Scientist: A tyrosine lies on a strand of the target, a YjfA family protein from Bacillales, with an 83-residue minibinder paired against its backbone.

The target is MSSIIVTFGLWNNQVYAESHSYDGKSPYYNGCANSAVTKDKKWIDSVSYVELKFSTTCKTAWAKVTITQPAIYNHEADARIVRETDGKAYTCDSPEGNGVVNKGQTSCYTPMVYDFDPRRAQAQGIHAIPNSDAYNKAVTIWY

The starting binder is MAERPGDPYLGRHFRSLSEAVDELERELGRRFSPAERRALERAARAFFKKKIFDSPEDTVKLPPPKELFLEFLRELERERRRR

Predicted complex (target, then binder):
Amino acid sequence: MSSIIVTFGLWNNQVYAESHSYDGKSPYYNGCANSAVTKDKKWIDSVSYVELKFSTTCKTAWAKVTITQPAIYNHEADARIVRETDGKAYTCDSPEGNGVVNKGQTSCYTPMVYDFDPRRAQAQGIHAIPNSDAYNKAVTIWY
Amino acid sequence: MAERPGDPYLGRHFRSLSEAVDELERELGRRFSPAERRALERAARAFFKKKIFDSPEDTVKLPPPKELFLEFLRELERERRRR
């Protein structure tokens, strides 16, 4: 724990438990996904969308991206969950996610961030544009 | 333009990262070990994705692979110097 004085002196007005034991855990950890609801859904393009998932029992959020046909490219889609208060973020290929959407797959999910009030989280999704070096992107509301 | 079956579009980017590492080896006059190459490519993919996710645009175009890889190497050097 280095430079406690620096961190306390400048950032204390936002100090609360920014780290939580659910941060970075799979949505299936501790049964959290059993109470999953979708708080927002955004189409990334005509064939893909991203969802902001929330566990009502665990008070956690994660992102899930889905494409409507099996991927024809490796790394075709990915998602990111971001917590507003501290910027903590995970993608589908973070430890405890299920990996990016590779050829033949239709979806992936990120690990969770703890998202009990007054925290908010946003899901973000990306999907490769065929025959291009570009990606389409969408983001949800903050919840 | 006809698409080639089995050629993954995103896989071209990641194969281009491998080719960019080949080019770097030639320019530096040294070879990276297989472990070093895997680590470099993994970190570059993470850098690519962060660049896409952090962009404010609804459609995000990546720079040419060599330029993107050089940006990545400069970022690695900045992180090393922070200590």

Colleague: The structures and binding effects all come from evaluating computer-built interfaces, not from measurement. Each variant is compared with the reference, the best design so far.

Scientist: In the binder, G6 has no lasting target contact, and D54 forms a salt bridge with target R80. Would the G6D, D54Q variant bind less well?

Colleague: Yes, it is predicted to. D6 gains a salt bridge to target K103, but neutral Q54 only grazes R80. The lost charge pair may outweigh the new one, though the substitutions aren't separated here.

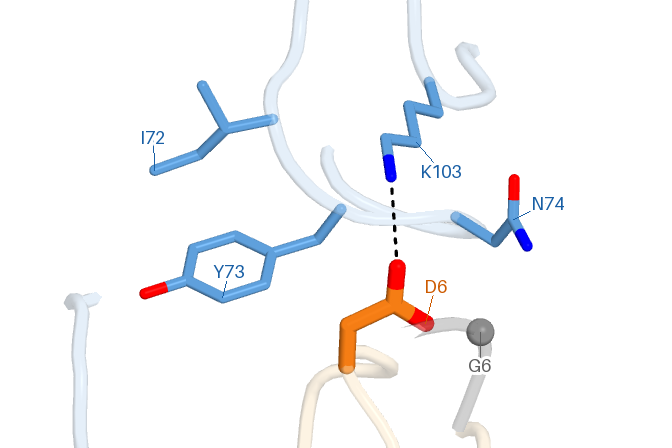
G6D near target I72, Y73, N74 and K103, with the old side chain gray, the new one orange and target residues blue. Dashes in these pictures mark polar contacts in a single prediction; the text counts only contacts that most of the models share.

Scientist: Binder P8 rests against target Y73. Predict the outcome of P8A on complex formation.

Colleague: It is predicted to be essentially unaffected. Alanine loses that contact, which seems to matter little in this pose.

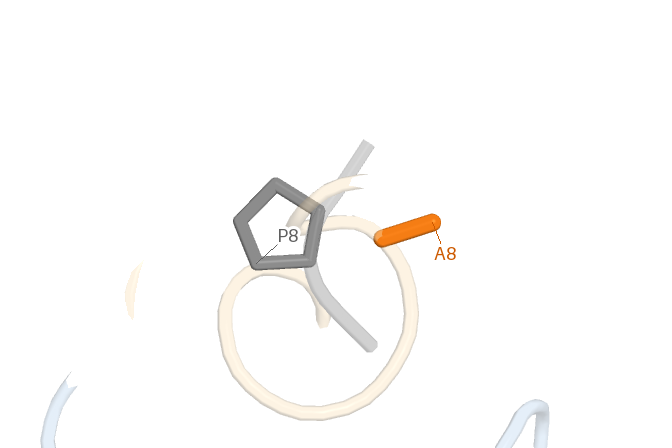
P8A, with no target residue near enough to draw.

Scientist: Binder E57, in a loop, brushes target K137. Tell me whether E57D affects binding.

Colleague: It doesn't appear to in the prediction. Aspartate keeps the charge and the same marginal contact, so the starting design remains the reference.

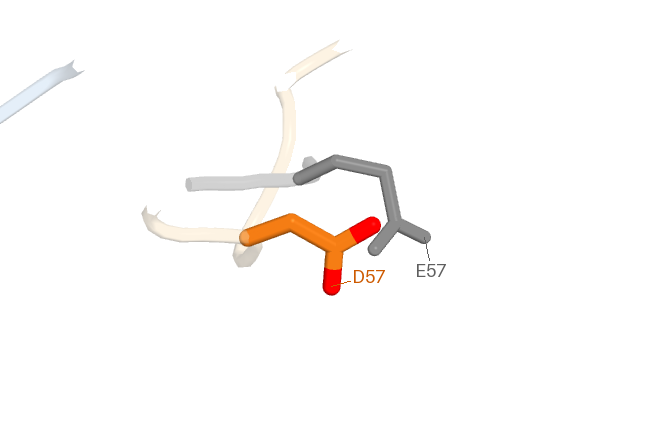
E57D, with no target residue in drawing range.

Scientist: Binder Y9, in the first helix, lies against target D133, and D58 shares a backbone hydrogen bond with target K137. How would Y9P with D58N change the interaction?

Colleague: It is predicted to strengthen it, and this variant becomes the reference. Both contacts persist while the binder repositions. Proline may steady the start of the helix, but neither substitution can be credited alone.

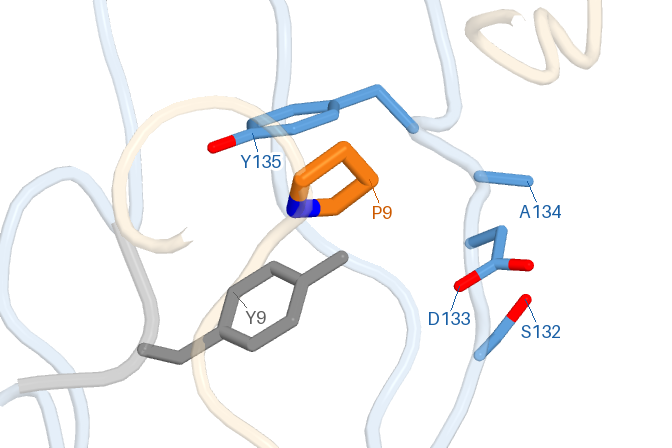
Y9P beside target S132, D133, A134 and Y135.

Scientist: Binder D54 still pairs with target R80. Does D54Y reduce binding?

Colleague: Yes, predicted binding falls. Tyrosine lies against R80 and hydrogen-bonds to it, and the backbone of binder L10 gains a bond to target Y135. These apparently don't replace the charge pair.

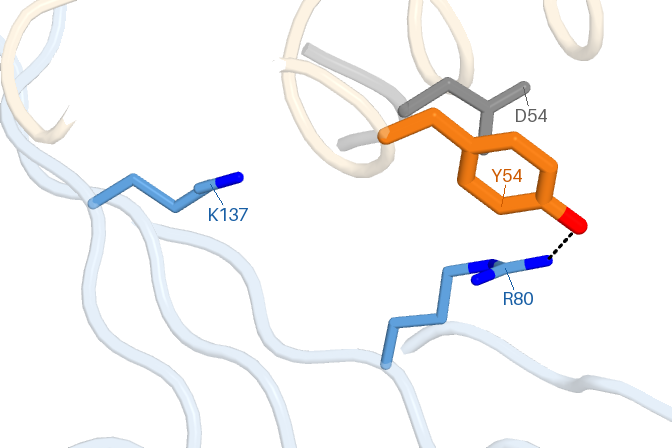
D54Y with target R80 and K137.

Scientist: Binder F14 leans on target H75, while E79 has no persistent contact. Would the F14I, E79A variant bind less well?

Colleague: Yes, less well in the model. I14 still meets H75 and A79 stays free. The binder moves, its P9 reaching target S132 and its L10 bonding to target Y135. A flat ring may suit histidine better, but the contacts don't explain the loss.

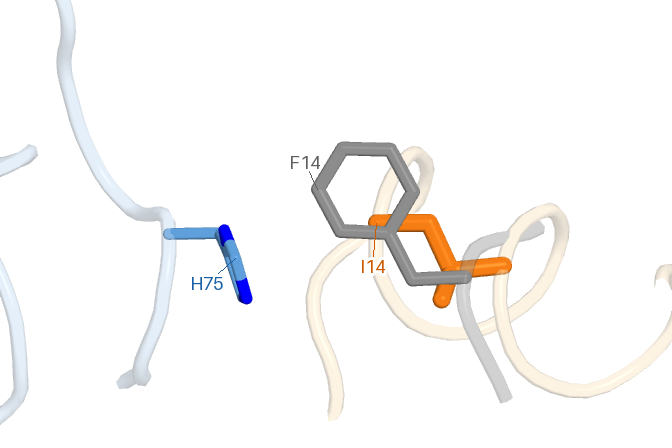
F14I next to target H75.

Scientist: Predict the outcome of D54Q alone, at the binder's salt bridge to target R80.

Colleague: Complex formation is predicted to be disfavoured. Glutamine only skims target R80 and K137. With the substitution isolated, the missing negative charge is a likely cause.

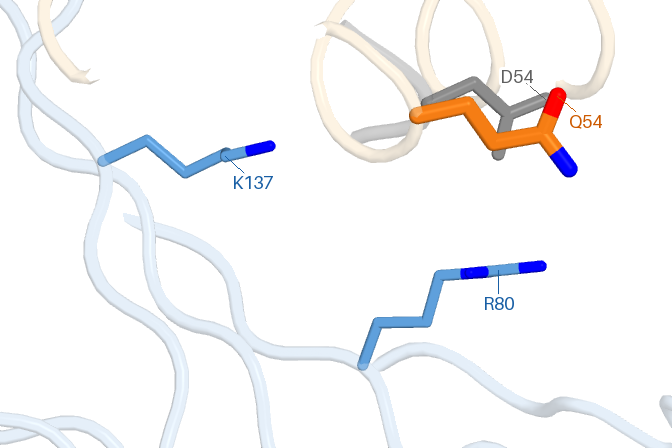
D54Q near target R80 and K137.

Scientist: Binder E36 and L40, in the second helix, have no regular target contact. Tell me whether E36Q with L40Y affects binding.

Colleague: It seems to: predicted binding weakens. Neither new residue engages the target, so contacts offer no explanation. The binder's own helix packing might be disturbed.

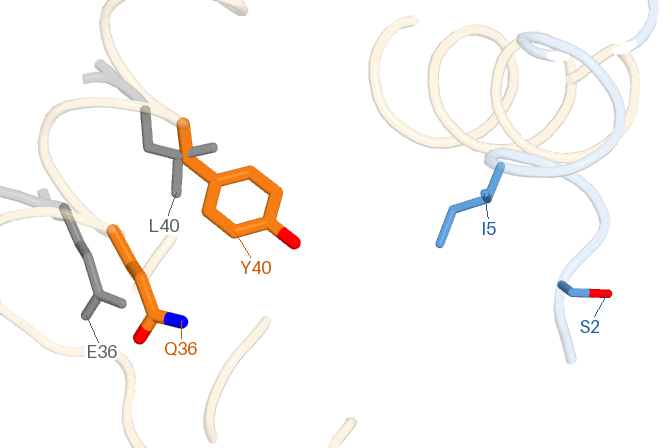
L40Y and E36Q, with target S2 and I5.

Scientist: Binder P9 touches target D133, and V60 pairs backbone to backbone with target Y135. How would P9I with V60A change the interaction?

Colleague: It is expected to weaken it. I9 spreads over target S132, D133 and Y135, A60 keeps the pairing, and binder E79 meets target W11. Losing proline's rigidity or valine's preference for strands could be responsible.

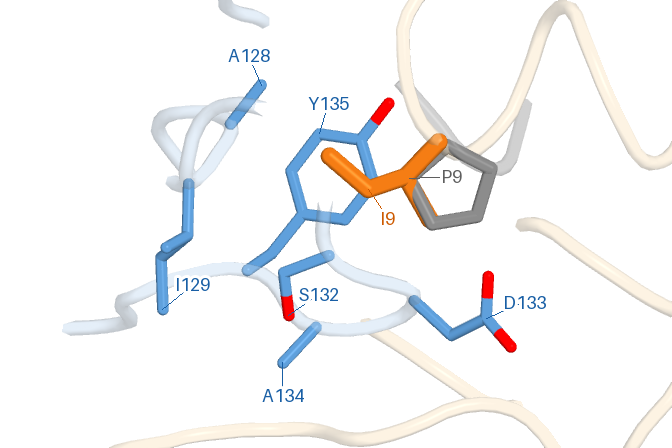
P9I among target A128, I129 and S132 through Y135.

Scientist: In the third helix, binder L76 grazes target F8, and the binder's own R80 has no lasting contact. Does L76K with R80A reduce binding?

Colleague: No, predicted binding holds, and the reference stays. Neither new residue engages the target, though the binder resettles with P9 against target A134. Both positions look peripheral.

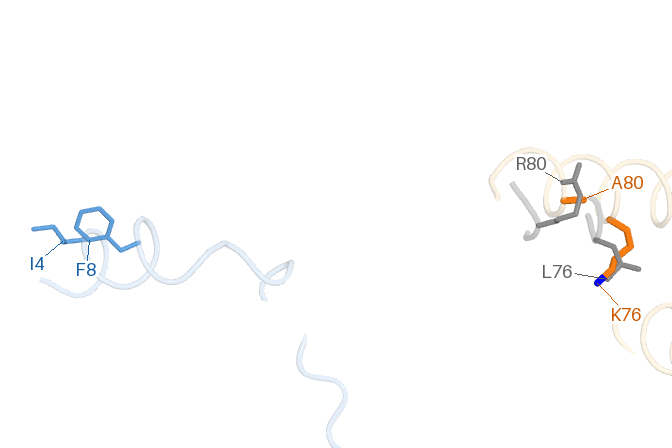
L76K and R80A, with target I4 and F8.

Scientist: Binder D54 pairs with target R80, and T59 hydrogen-bonds to target N136. Would the D54E, T59V variant bind less well?

Colleague: Yes, that is the prediction. Glutamate keeps the salt bridge, but valine has no hydroxyl and only brushes N136 and its neighbours. Binder L10 gains its bond to target Y135, and V60 touches target K137. The lost hydroxyl is a plausible cause, although glutamate's extra length may also count.

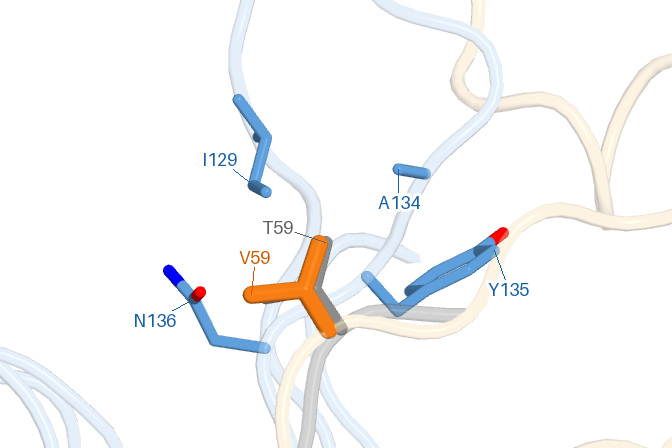
T59V facing target I129, A134, Y135 and N136.

Scientist: Binder P9 sits against target D133. Predict the outcome of P9F.

Colleague: Complex formation is predicted to be disfavoured. Phenylalanine leaves D133 for target H75 and Y135. Along with the isoleucine variant, this suggests that a compact, rigid residue suits the spot better than hydrophobic bulk.

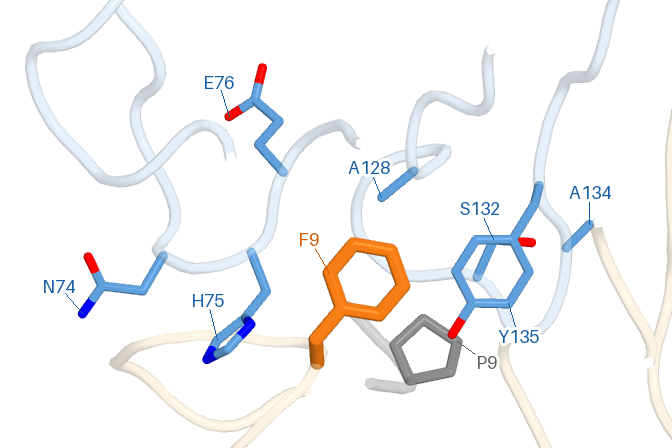
P9F with target N74, H75, E76, A128, S132, A134 and Y135.

Scientist: Binder F53 covers target D78, A79, R80, Q124 and I126, and its backbone bonds to K137. Binder E79 has no steady partner. Tell me whether F53W with E79M affects binding.

Colleague: It seems to: modelled binding weakens. W53 adds target T91 and G125, M79 meets target L10 and W11, and binder I52 gains a backbone bond to K137. However, binder K49 loses its salt bridge to target D93, and F14 loses H75. The larger ring may displace neighbouring contacts, though methionine could contribute.

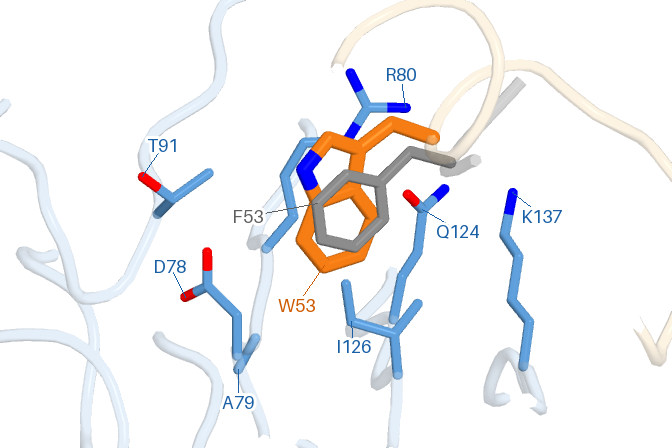
F53W amid target D78, A79, R80, T91, Q124, I126 and K137.

Scientist: Binder K50 skims target R80, and I52 nestles against target I126 and Y135. How would K50R with I52H change the interaction?

Colleague: It is predicted to weaken it greatly. R50 remains marginal, while H52 keeps Y135 but loses I126. The binder shifts, and its L62 loses the backbone bond to target D133. A polar ring probably suits this hydrophobic patch poorly, but I52H isn't isolated.

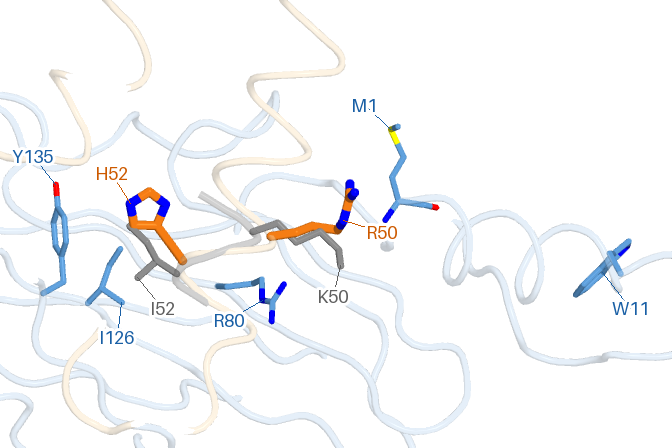
I52H and K50R, with target M1, W11, R80, I126 and Y135.

Scientist: Binder E3 makes glancing contact with target Y73 and N131. Does E3W reduce binding?

Colleague: No, computed binding holds, so the reference is unchanged. Tryptophan settles on N131 as the binder moves, but a contact this peripheral seems to add little.

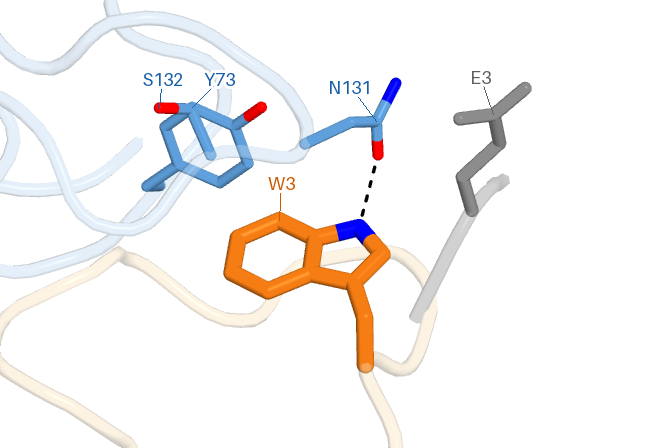
E3W near target Y73, N131 and S132.

Scientist: In the current reference, binder P8 touches target Y73, A128 and Y135. Would the P8A variant bind less well here?

Colleague: No, it is predicted to bind better, and it becomes the reference. A8 forms a backbone hydrogen bond with target N74 and rests on H75. Binder L10 bonds to target Y135, and binder R12 to the backbone of target S132. Alanine has the backbone NH that proline lacks and leaves the loop freer, which may help it meet N74. The same substitution made little difference before Y9P and D58N, so its value appears to depend on that background.

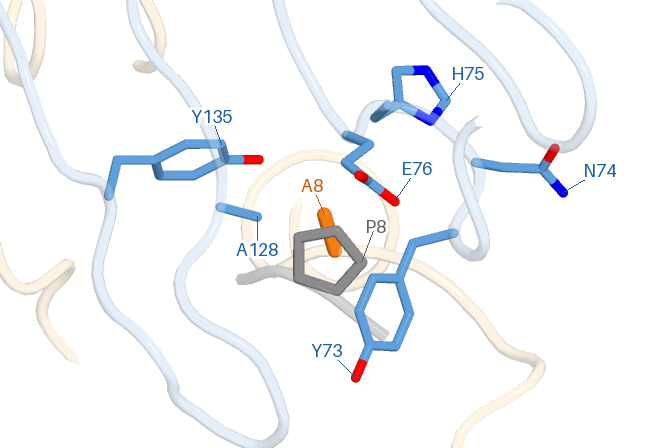
P8A alongside target Y73, N74, H75, E76, A128 and Y135.

Scientist: Binder K61 lies against target D133, and binder R80 has no regular contact. Predict the outcome of K61R with R80A.

Colleague: Complex formation is predicted to be about the same, so neither is kept. Arginine preserves the charge and the D133 contact, and A80 stays free. Binder A43 and L76 reach target W11, and F53 reaches target T91, with no evident benefit.

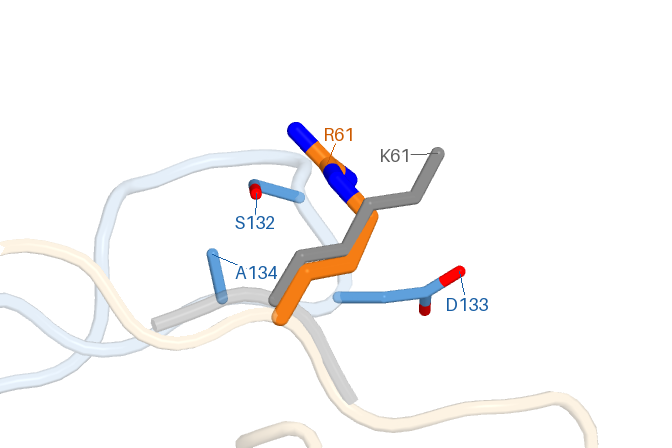
K61R beside target S132, D133 and A134.

Scientist: Which design is best overall?

Colleague: The one carrying P8A, Y9P and D58N. It is predicted to bind far better than the start, with a confidently modelled interface.

Its sequence is MAERPGDAPLGRHFRSLSEAVDELERELGRRFSPAERRALERAARAFFKKKIFDSPENTVKLPPPKELFLEFLRELERERRRR

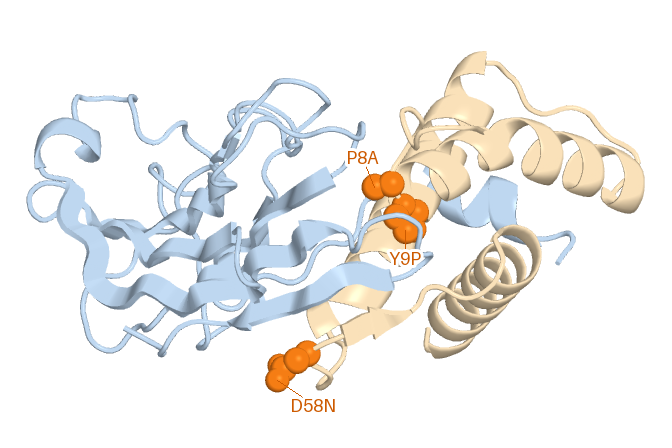
The final complex, with the target pale blue, the binder pale orange and side chains that differ from the start as orange spheres.

Scientist: What does this target want from a binder?

Colleague: The predictions favour a backbone running along target D133 to K137, hydrogen-bonded through binder N58, V60 and L62, with a hydroxyl at 59 for target N136. They favour a hydrophobic side chain at 52 against target I126 and Y135, and phenylalanine at 53 across the strands bearing D78 and Q124. Around that core, the best design pairs aspartate 54 with target R80 and lysine 49 with target D78 and D93. Near the binder's N-terminus, the preference is for alanine at 8 to meet target N74 and proline at 9 against D133 and Y135, with F14 retained on H75.

They argue against removing the charge at 54 or adding bulk at 9 and, less certainly because those substitutions came in pairs, against a polar residue at 52, a larger ring at 53 or valine at 59. Extra contacts at the rim, or with the target's N-terminal segment, bring no evident predicted gain.